# Fitting a minibinder's sheet to an ankyrin repeat surface

The target, an ankyrin repeat domain-containing protein from Heyndrickxia, offers a surface of short helices and loops, where a tryptophan, histidines and aliphatic side chains lie among charged and polar groups. A 94-residue minibinder covers this surface with a five-stranded sheet.

Target sequence, possibly one domain of the protein: MKKEPLNIEIIREFIVAAHGNFEEVKRLVSKEPDLIHSVINWGGDDWESGLGAAAHTGNKEIAVWLLENGARMDIFAAAMLGHLNIVKEILNVYPDVIHSKGPHGIPLIRHAQIGGECALPVYEYLKSIVPEVSNK

Starting binder: MMSAKELFEKIVEENRETLPEEAIEIFEELAEEFDGYALEDLGKLSGSVKPDGSFFFVKKLGEKNFLFVDYDAAEDENLVILVVGKELYIIRVQ

A model of the two together, with the target as the first chain:
């Protein structure tokens, strides 16, 4: 019990900023470095970290900066950033993770899509192992 | 199913009493900006349209505001996220 829990309002500000306001992310973390690890619940099963917000919005610079400052990597950020080996190794051990959804229910493969060209190898890999099945 | 204009108009109609005026005005401006666009056209702008018609669309709205649209064709549902300043609004439209 060396520190008090972070105030929910500053956590919310940080996570909102992580959706695209890089200058605000840097400013908030400079004042409160422990924000790096924070997570907010938006309701139900919708949990979001700062890295999660940057990942599903395709904000590569924010995501990389957060990771360089100690954010904990997850499969959704790895997919957006194009880290094919991370994605493969997790799915090799825990194949059902392919069906996991990130913040706001956004699927794993959508994170690869929003990562664009650098994430194309991840997108193609995920597409190859998740059949695009529609009922006819 | 619906056009891009209709998506943003529906958000305004269904959320006028729960969203602040600033957010409502942004969606009204988006409805006018994307008049004449099919919903899938947003996905084409981002290069994200899947064969089933699902897509995402990301748009910076000036310096501090941000729009994210994620359309799920299987559920025929849009997840719309609007950042206005320090506030985040999560809206689901079917």
């Amino acid at each position: 019990m060396k520190k008090e829990p972070l105030n929910i309002e500053i956590i919310r500000e940080f996570i909102v900023a992580a959706h695209g306001n890089f200058e605000e992310v840097k400013r908030l973390v400079s004042k409160e470095p422990d924000l790096i690890h924070s997570v907010i619940n938006w309701g139900g099963d919708d949990w979001e970290s700062g890295l999660g917000a940057a990942a599903h919005t395709g904000n590569k610079e924010i995501a990389v900066w957060l990771l360089e400052n100690g954010a904990r990597m997850d499969i959704f950020a790895a997919a957006m950033l194009g880290h094919l080996n991370i994605v493969k190794e997790i799915l090799n051990v825990y194949p059902d993770v392919i069906h996991s959804k990130g913040p706001h229910g956004i699927p794993l493969i959508r994170h690869a899509q929003i990562g664009g060209e650098c994430a194309l190898p991840v997108y193609e890999y995920l597409k190859s192992i998740v059949p695009e099945v529609s009922n006819k | 199913m619906m056009s891009a204009k209709e998506l943003f108009e529906k958000i305004v109609e269904e959320n006028r009493e729960t969203l602040p005026e600033e957010a409502i005005e942004i969606f009204e401006e988006l409805a006018e900006e994307f008049d004449g666009y099919a919903l899938e056209d947003l996905g084409k702008l981002s290069g994200s349209v899947k064969p089933d018609g699902s897509f995402f669309f990301v748009k910076k709205l000036g310096e501090k505001n941000f729009l994210f649209v994620d359309y799920d064709a299987a559920e025929d549902e849009n997840l719309v996220i609007l950042v206005v300043g320090k506030e985040l609004y999560i809206i689901r439209v079917q």

All structures and binding changes here come from computer prediction, with nothing measured at the bench. Each variant is compared with its parent, the best design so far, and mutations always refer to the binder.

## Strand 5 and its neighbours

I90R replaces a strand 5 isoleucine that rests against target W42 and H104. The variant ranks lower. It cannot be placed reliably on the target, so its contacts are unknown, but a charged side chain probably suits these two rings less well than a compact hydrocarbon.

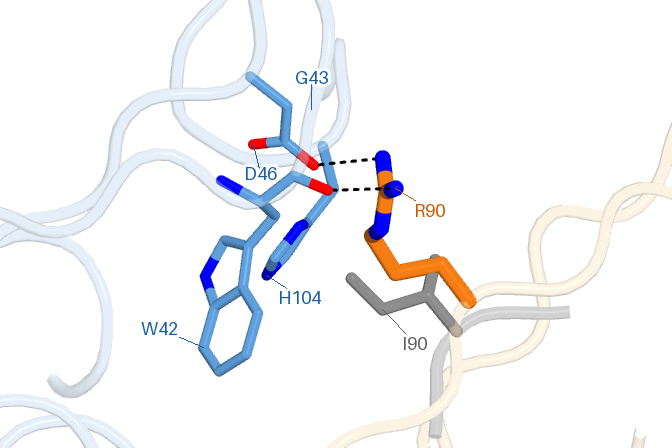
I90R beside target W42 and H104, with the old side chain in gray, the new one in orange and target residues in blue. Dashes in these pictures mark polar contacts in a single prediction; the description keeps to bonds found in a majority of the models.

S54D+L88Y changes a strand 2 serine that grazes target R110 and a strand 5 leucine nestled against target H19 and W42. The predicted loss is large, and no dependable binding arrangement emerges. Tyrosine may be too bulky for the leucine's space, although the aspartate could also contribute.

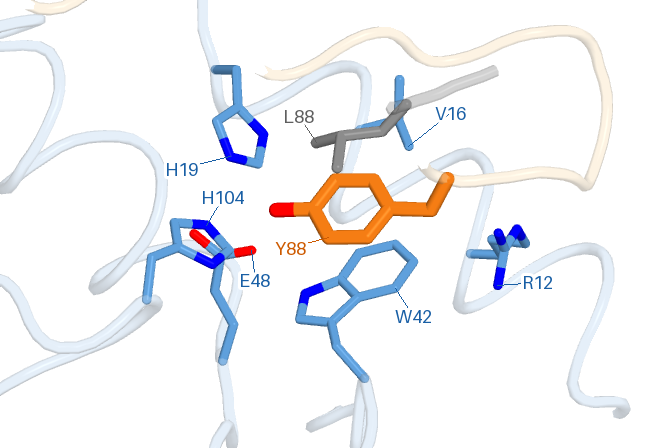
L88Y with target V16, H19 and W42.

G85P+I90K alters a loop glycine at the edge of target V16, along with the isoleucine on target W42 and H104. This pair ranks far lower, and its position on the target is uncertain. Lysine may repeat arginine's problem, while proline could distort the turn into strand 5.

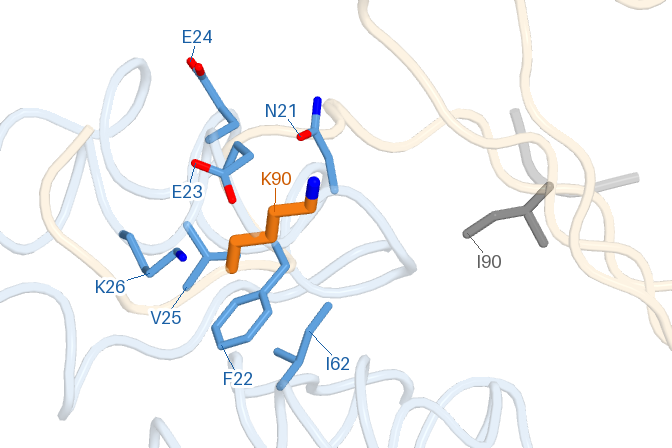
I90K in the variant laid onto the parent's pose, with target N21, F22 and E24 among the residues drawn.

## The central strands and the supporting helix

On strand 3, F66N replaces a phenylalanine that only brushes target H19. Predicted affinity is essentially unchanged. Asparagine makes similarly faint contact with target H19 and G20, suggesting that the ring contributes little here.

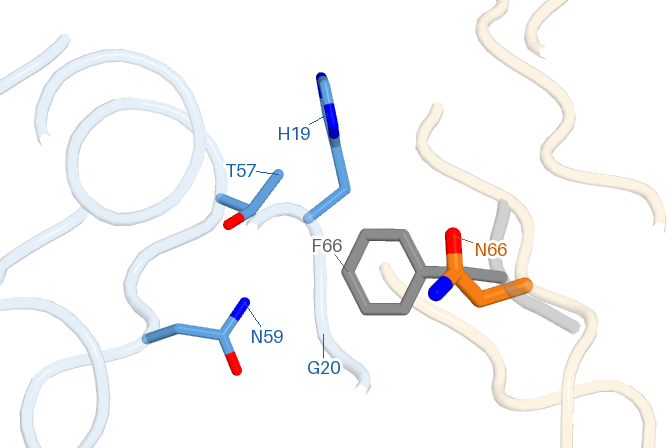
F66N near target H19 and G20.

L79V+I90H shortens a strand 4 leucine lying on target I106 and swaps the isoleucine beside target W42 and H104 for a polar ring. The modelled interface deteriorates, leaving no trustworthy picture of the contacts. Either mutation could weaken hydrophobic packing, and their effects cannot be separated.

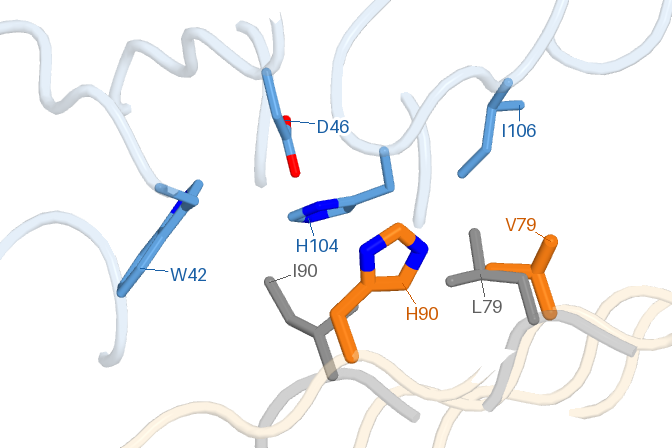
L79V+I90H with target W42, H104 and I106.

K10A removes a lysine in the binder's first helix that has no lasting contact with the target. The ranking holds steady. Alanine also stays clear of the interface, which probably explains the tolerance, although the backbone of binder F55 loses a hydrogen bond to target R110.

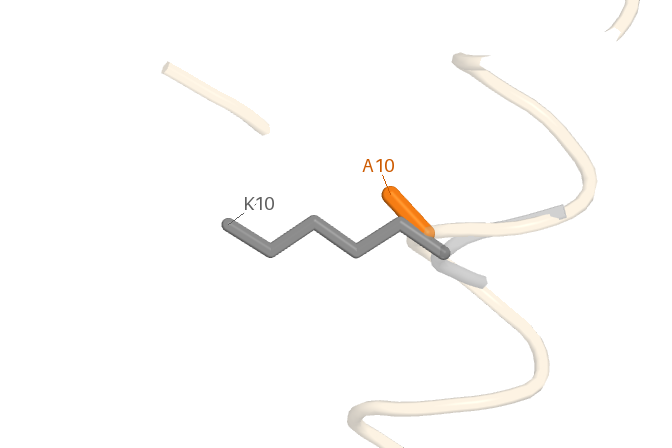
K10A, with no target residue close enough to draw.

V83M+L88F enlarges both a strand 4 valine touching target V16 and H19 and the leucine against target H19 and W42. Predicted affinity decreases sharply, and the complex cannot be modelled with confidence. Crowding around target H19 is a plausible cause, since both positions face it.

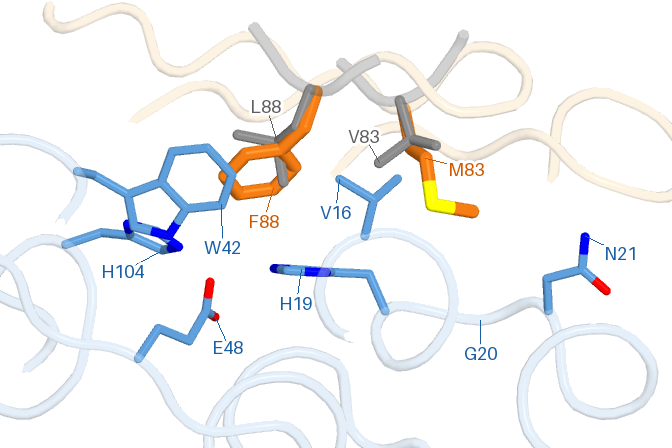
V83M+L88F with target V16, H19 and W42.

F66Y adds a hydroxyl to the ring that skims target H19. The variant ranks level with the parent, which is still the starting design. Tyrosine settles against target H19 and T57 and hydrogen-bonds to the T57 backbone. These added contacts bring no evident benefit, perhaps because the hydroxyl must give up water to make its bond.

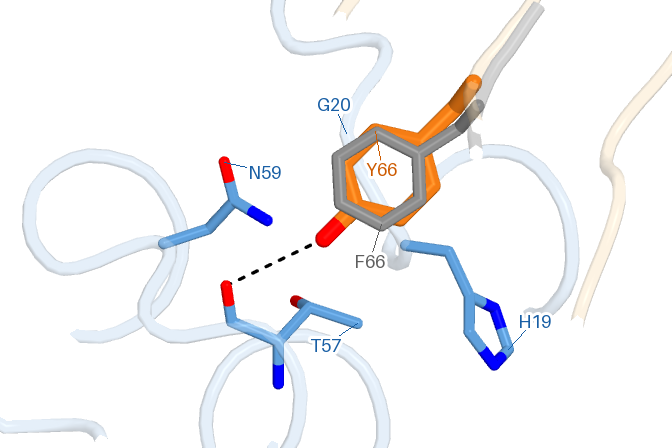
F66Y beside target H19 and T57.

## Strand 2 and the adjoining sheet

V58K replaces a strand 2 valine that scarcely reaches target T57 and I114. The result is a large predicted gain, and this variant becomes the parent. Lysine hydrogen-bonds to the backbone of target T57, while binder I81 eases away from target H104. The longer side chain probably delivers its amine to a carbonyl that valine cannot engage.

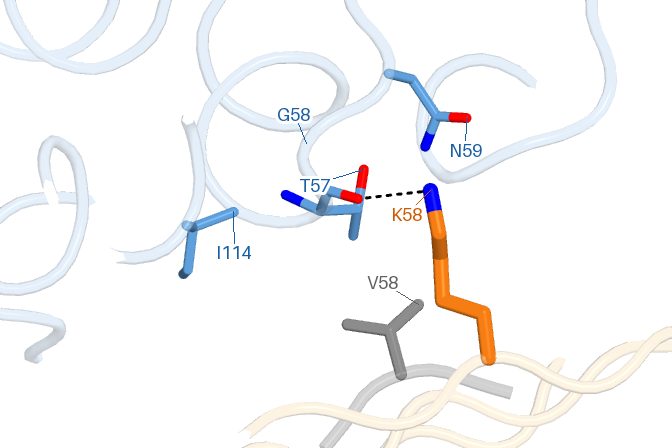
V58K with target T57, G58, N59 and I114.

Y71G strips the side chain from a strand 3 tyrosine in marginal contact with target R110. No clear predicted change follows, so the mutation is left behind. Glycine remains just as peripheral. Target R110 gains contacts with binder S54 and F56 but loses its packing with binder D70, shifts that may offset one another.

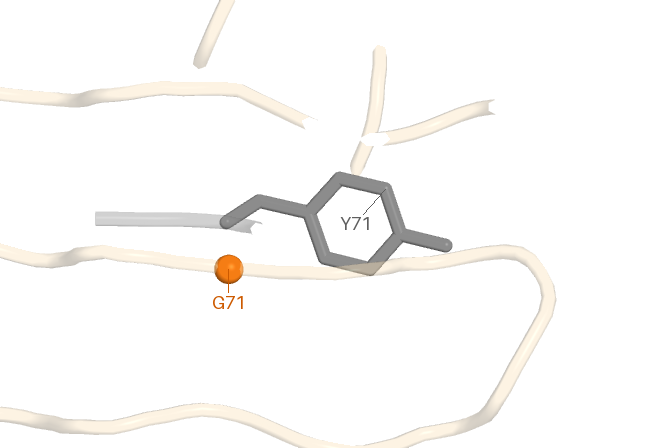
Y71G, with no target residue within drawing distance.

D70E lengthens a strand 3 aspartate that lies against target R110 and forms a salt bridge with it. Predicted affinity decreases. Glutamate keeps the salt bridge but loses the close packing, and binder L88 loses contact with target V16. The extra methylene seems to disturb the fit even though the charge is conserved.

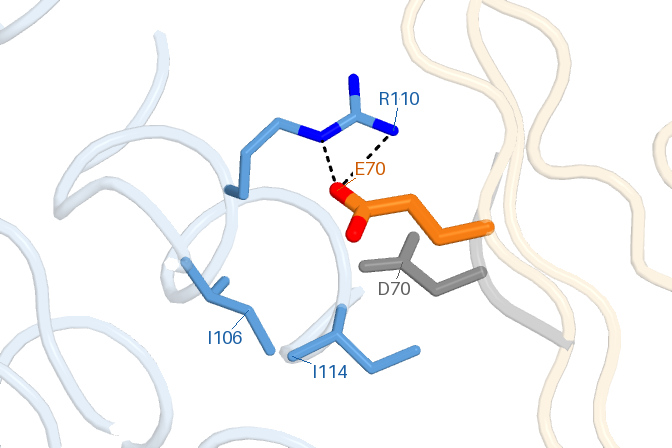
D70E among target I106, R110 and I114.

K64R+I81S changes a loop lysine lightly touching target N21 and E24, and a strand 4 isoleucine at the fringe of target H19, H56 and H104. The modelled interface deteriorates markedly. Arginine stays as loosely engaged as lysine, and serine makes no stable contact. Despite some new interactions elsewhere, binder F66, D70 and V83 all lose packing against the target. The isoleucine may brace its neighbours, though this pair does not isolate that effect.

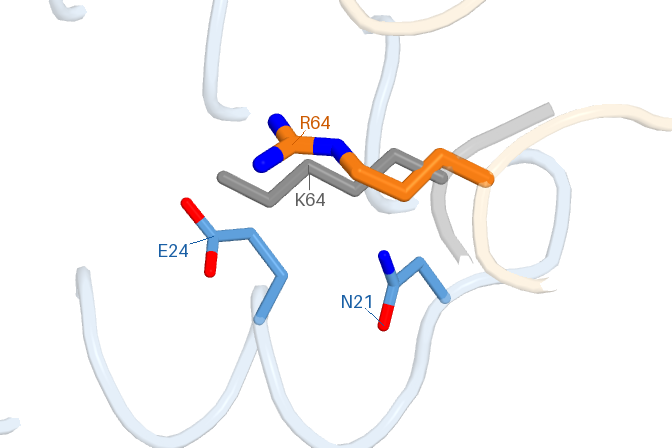
K64R near target N21 and E24.

## Strand 1 and the face of the sheet

K50G removes a strand 1 lysine that leans on target Q113. The variant ranks higher, and K50G joins V58K in the parent. Glycine has no steady partner on the target, so the contacts do not explain the gain. One possibility is that it lets the edge of the sheet settle more easily.

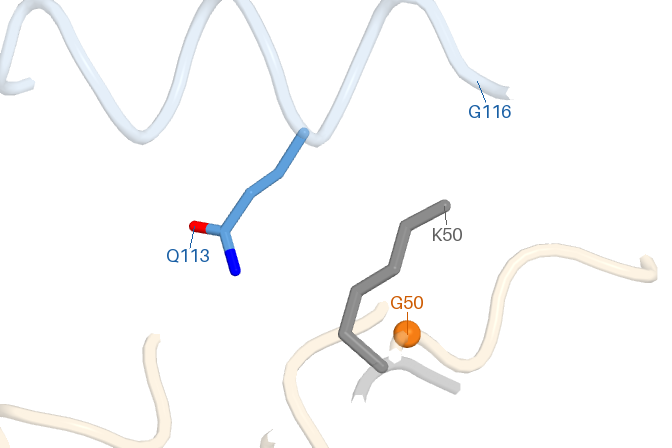
K50G with target Q113 and G116.

S54G trims the strand 2 serine, which now just brushes target R110 and Q113. Predicted affinity stays about the same, and the parent is retained. Glycine still grazes target R110. Binder F56 and F68 gain packing, which may balance the loss of two polar links, from binder D52 to target Q113 and from binder E87 to target R12.

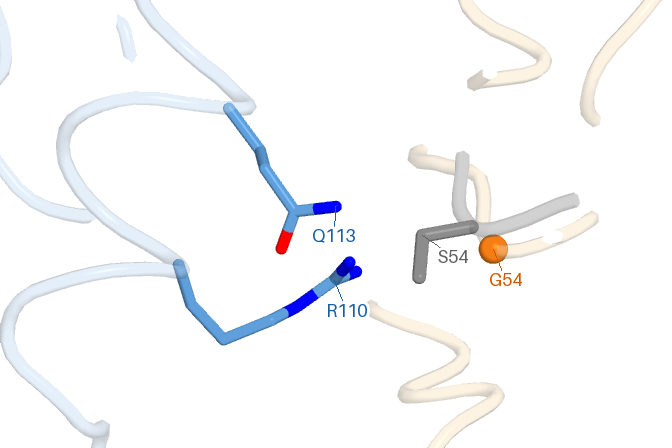
S54G beside target R110 and Q113.

F68Y+D70I alters two strand 3 residues: a phenylalanine against target T57 and the aspartate paired with target R110. The modelled interface improves, and both mutations are carried forward. Tyrosine contacts target H19 and T57 and hydrogen-bonds to target N59 and the H19 backbone. Isoleucine covers target I106 and I114, while binder D52 and S54 supply polar partners for target R110. Binder S48 gains a hydrogen bond to the target Q113 backbone, though others disappear, including that from binder K58 to target T57. Tyrosine's polar anchoring and isoleucine's hydrophobic match could each help, but neither is tested alone.

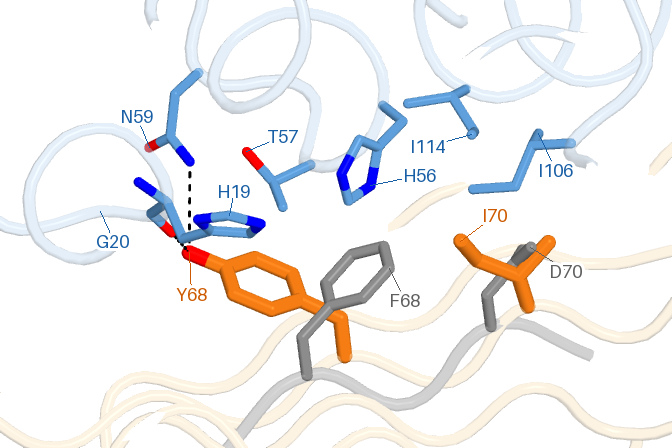
F68Y+D70I with target H19, T57, N59, I106 and I114.

S48N replaces the strand 1 serine that now bonds to the backbone of target Q113. The ranking is effectively unchanged, so serine stays. Asparagine preserves the bond and adds packing against that glutamine, and binder K58 gains a hydrogen bond to target N59. Either small polar residue appears adequate at position 48.

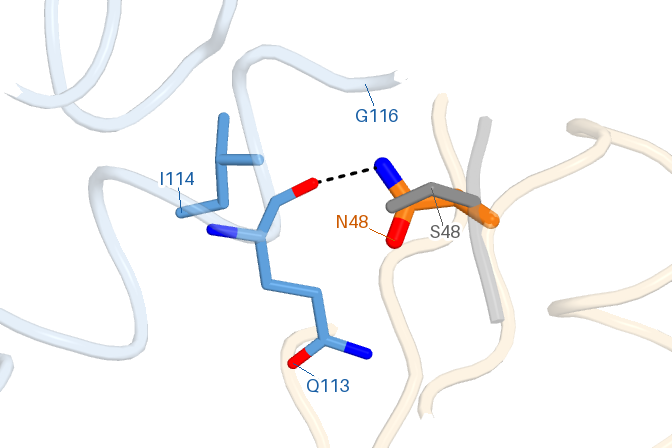
S48N near target Q113, I114 and G116.

K58Y+L88V exchanges the lysine, now hydrogen-bonded to the backbone of target G58, and shortens the leucine set among target V16, H19 and W42. A large predicted loss results. Tyrosine finds no stable contact, and valine keeps target V16 and W42 but no longer reaches H19. The missing hydrogen bond, the reduced packing or both may be responsible.

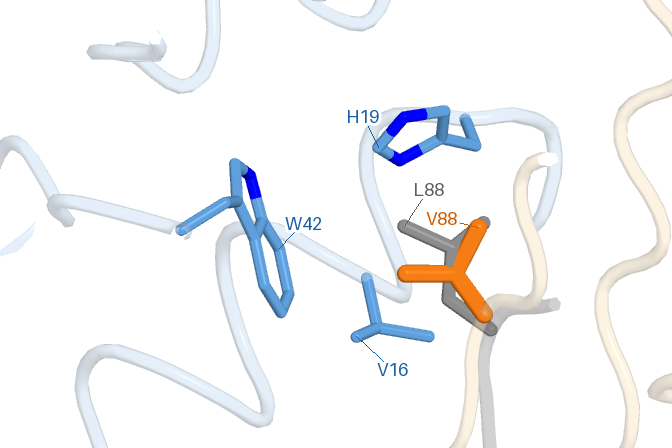
L88V with target V16, H19 and W42.

## The whole interface

The best design is K50G+V58K+F68Y+D70I. It ranks far higher than the start, and its interface is predicted with confidence.

Final binder: MMSAKELFEKIVEENRETLPEEAIEIFEELAEEFDGYALEDLGKLSGSVGPDGSFFFKKKLGEKNFLYVIYDAAEDENLVILVVGKELYIIRVQ

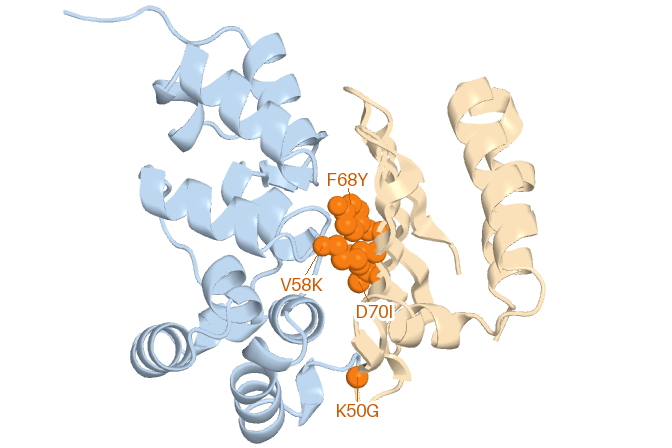
The final complex, with the target in pale blue, the binder in pale orange and side chains that differ from the start as orange spheres.

The predictions favor a sheet with closely fitted aliphatic side chains. Binder V83 and L88 meet the target patch formed by V16, H19 and W42, binder I90 meets target H104, and binder L79 and I70 cover target I106, with I70 also reaching target I114. Isoleucine at 70 is favored together with tyrosine at 68, which combines ring packing with hydrogen bonds.

The clearest single preference is lysine at binder position 58, long enough to reach the target backbone around T57 and G58. Glycine is preferred to lysine at 50. Around the rim of the model, binder D52 and D72 pair with target R110, binder E87 with target R12, and binder K86 with target E13. Binder positions 10, 48, 54, 66 and 71 tolerate the single mutations tried.

The predictions argue against arginine at binder position 90 and glutamate at 70. With less certainty, because the evidence comes from paired mutations, they also discourage other polar residues at 90, resizing L88, enlarging V83, shrinking L79 or I81, and trading K58 for an aromatic ring.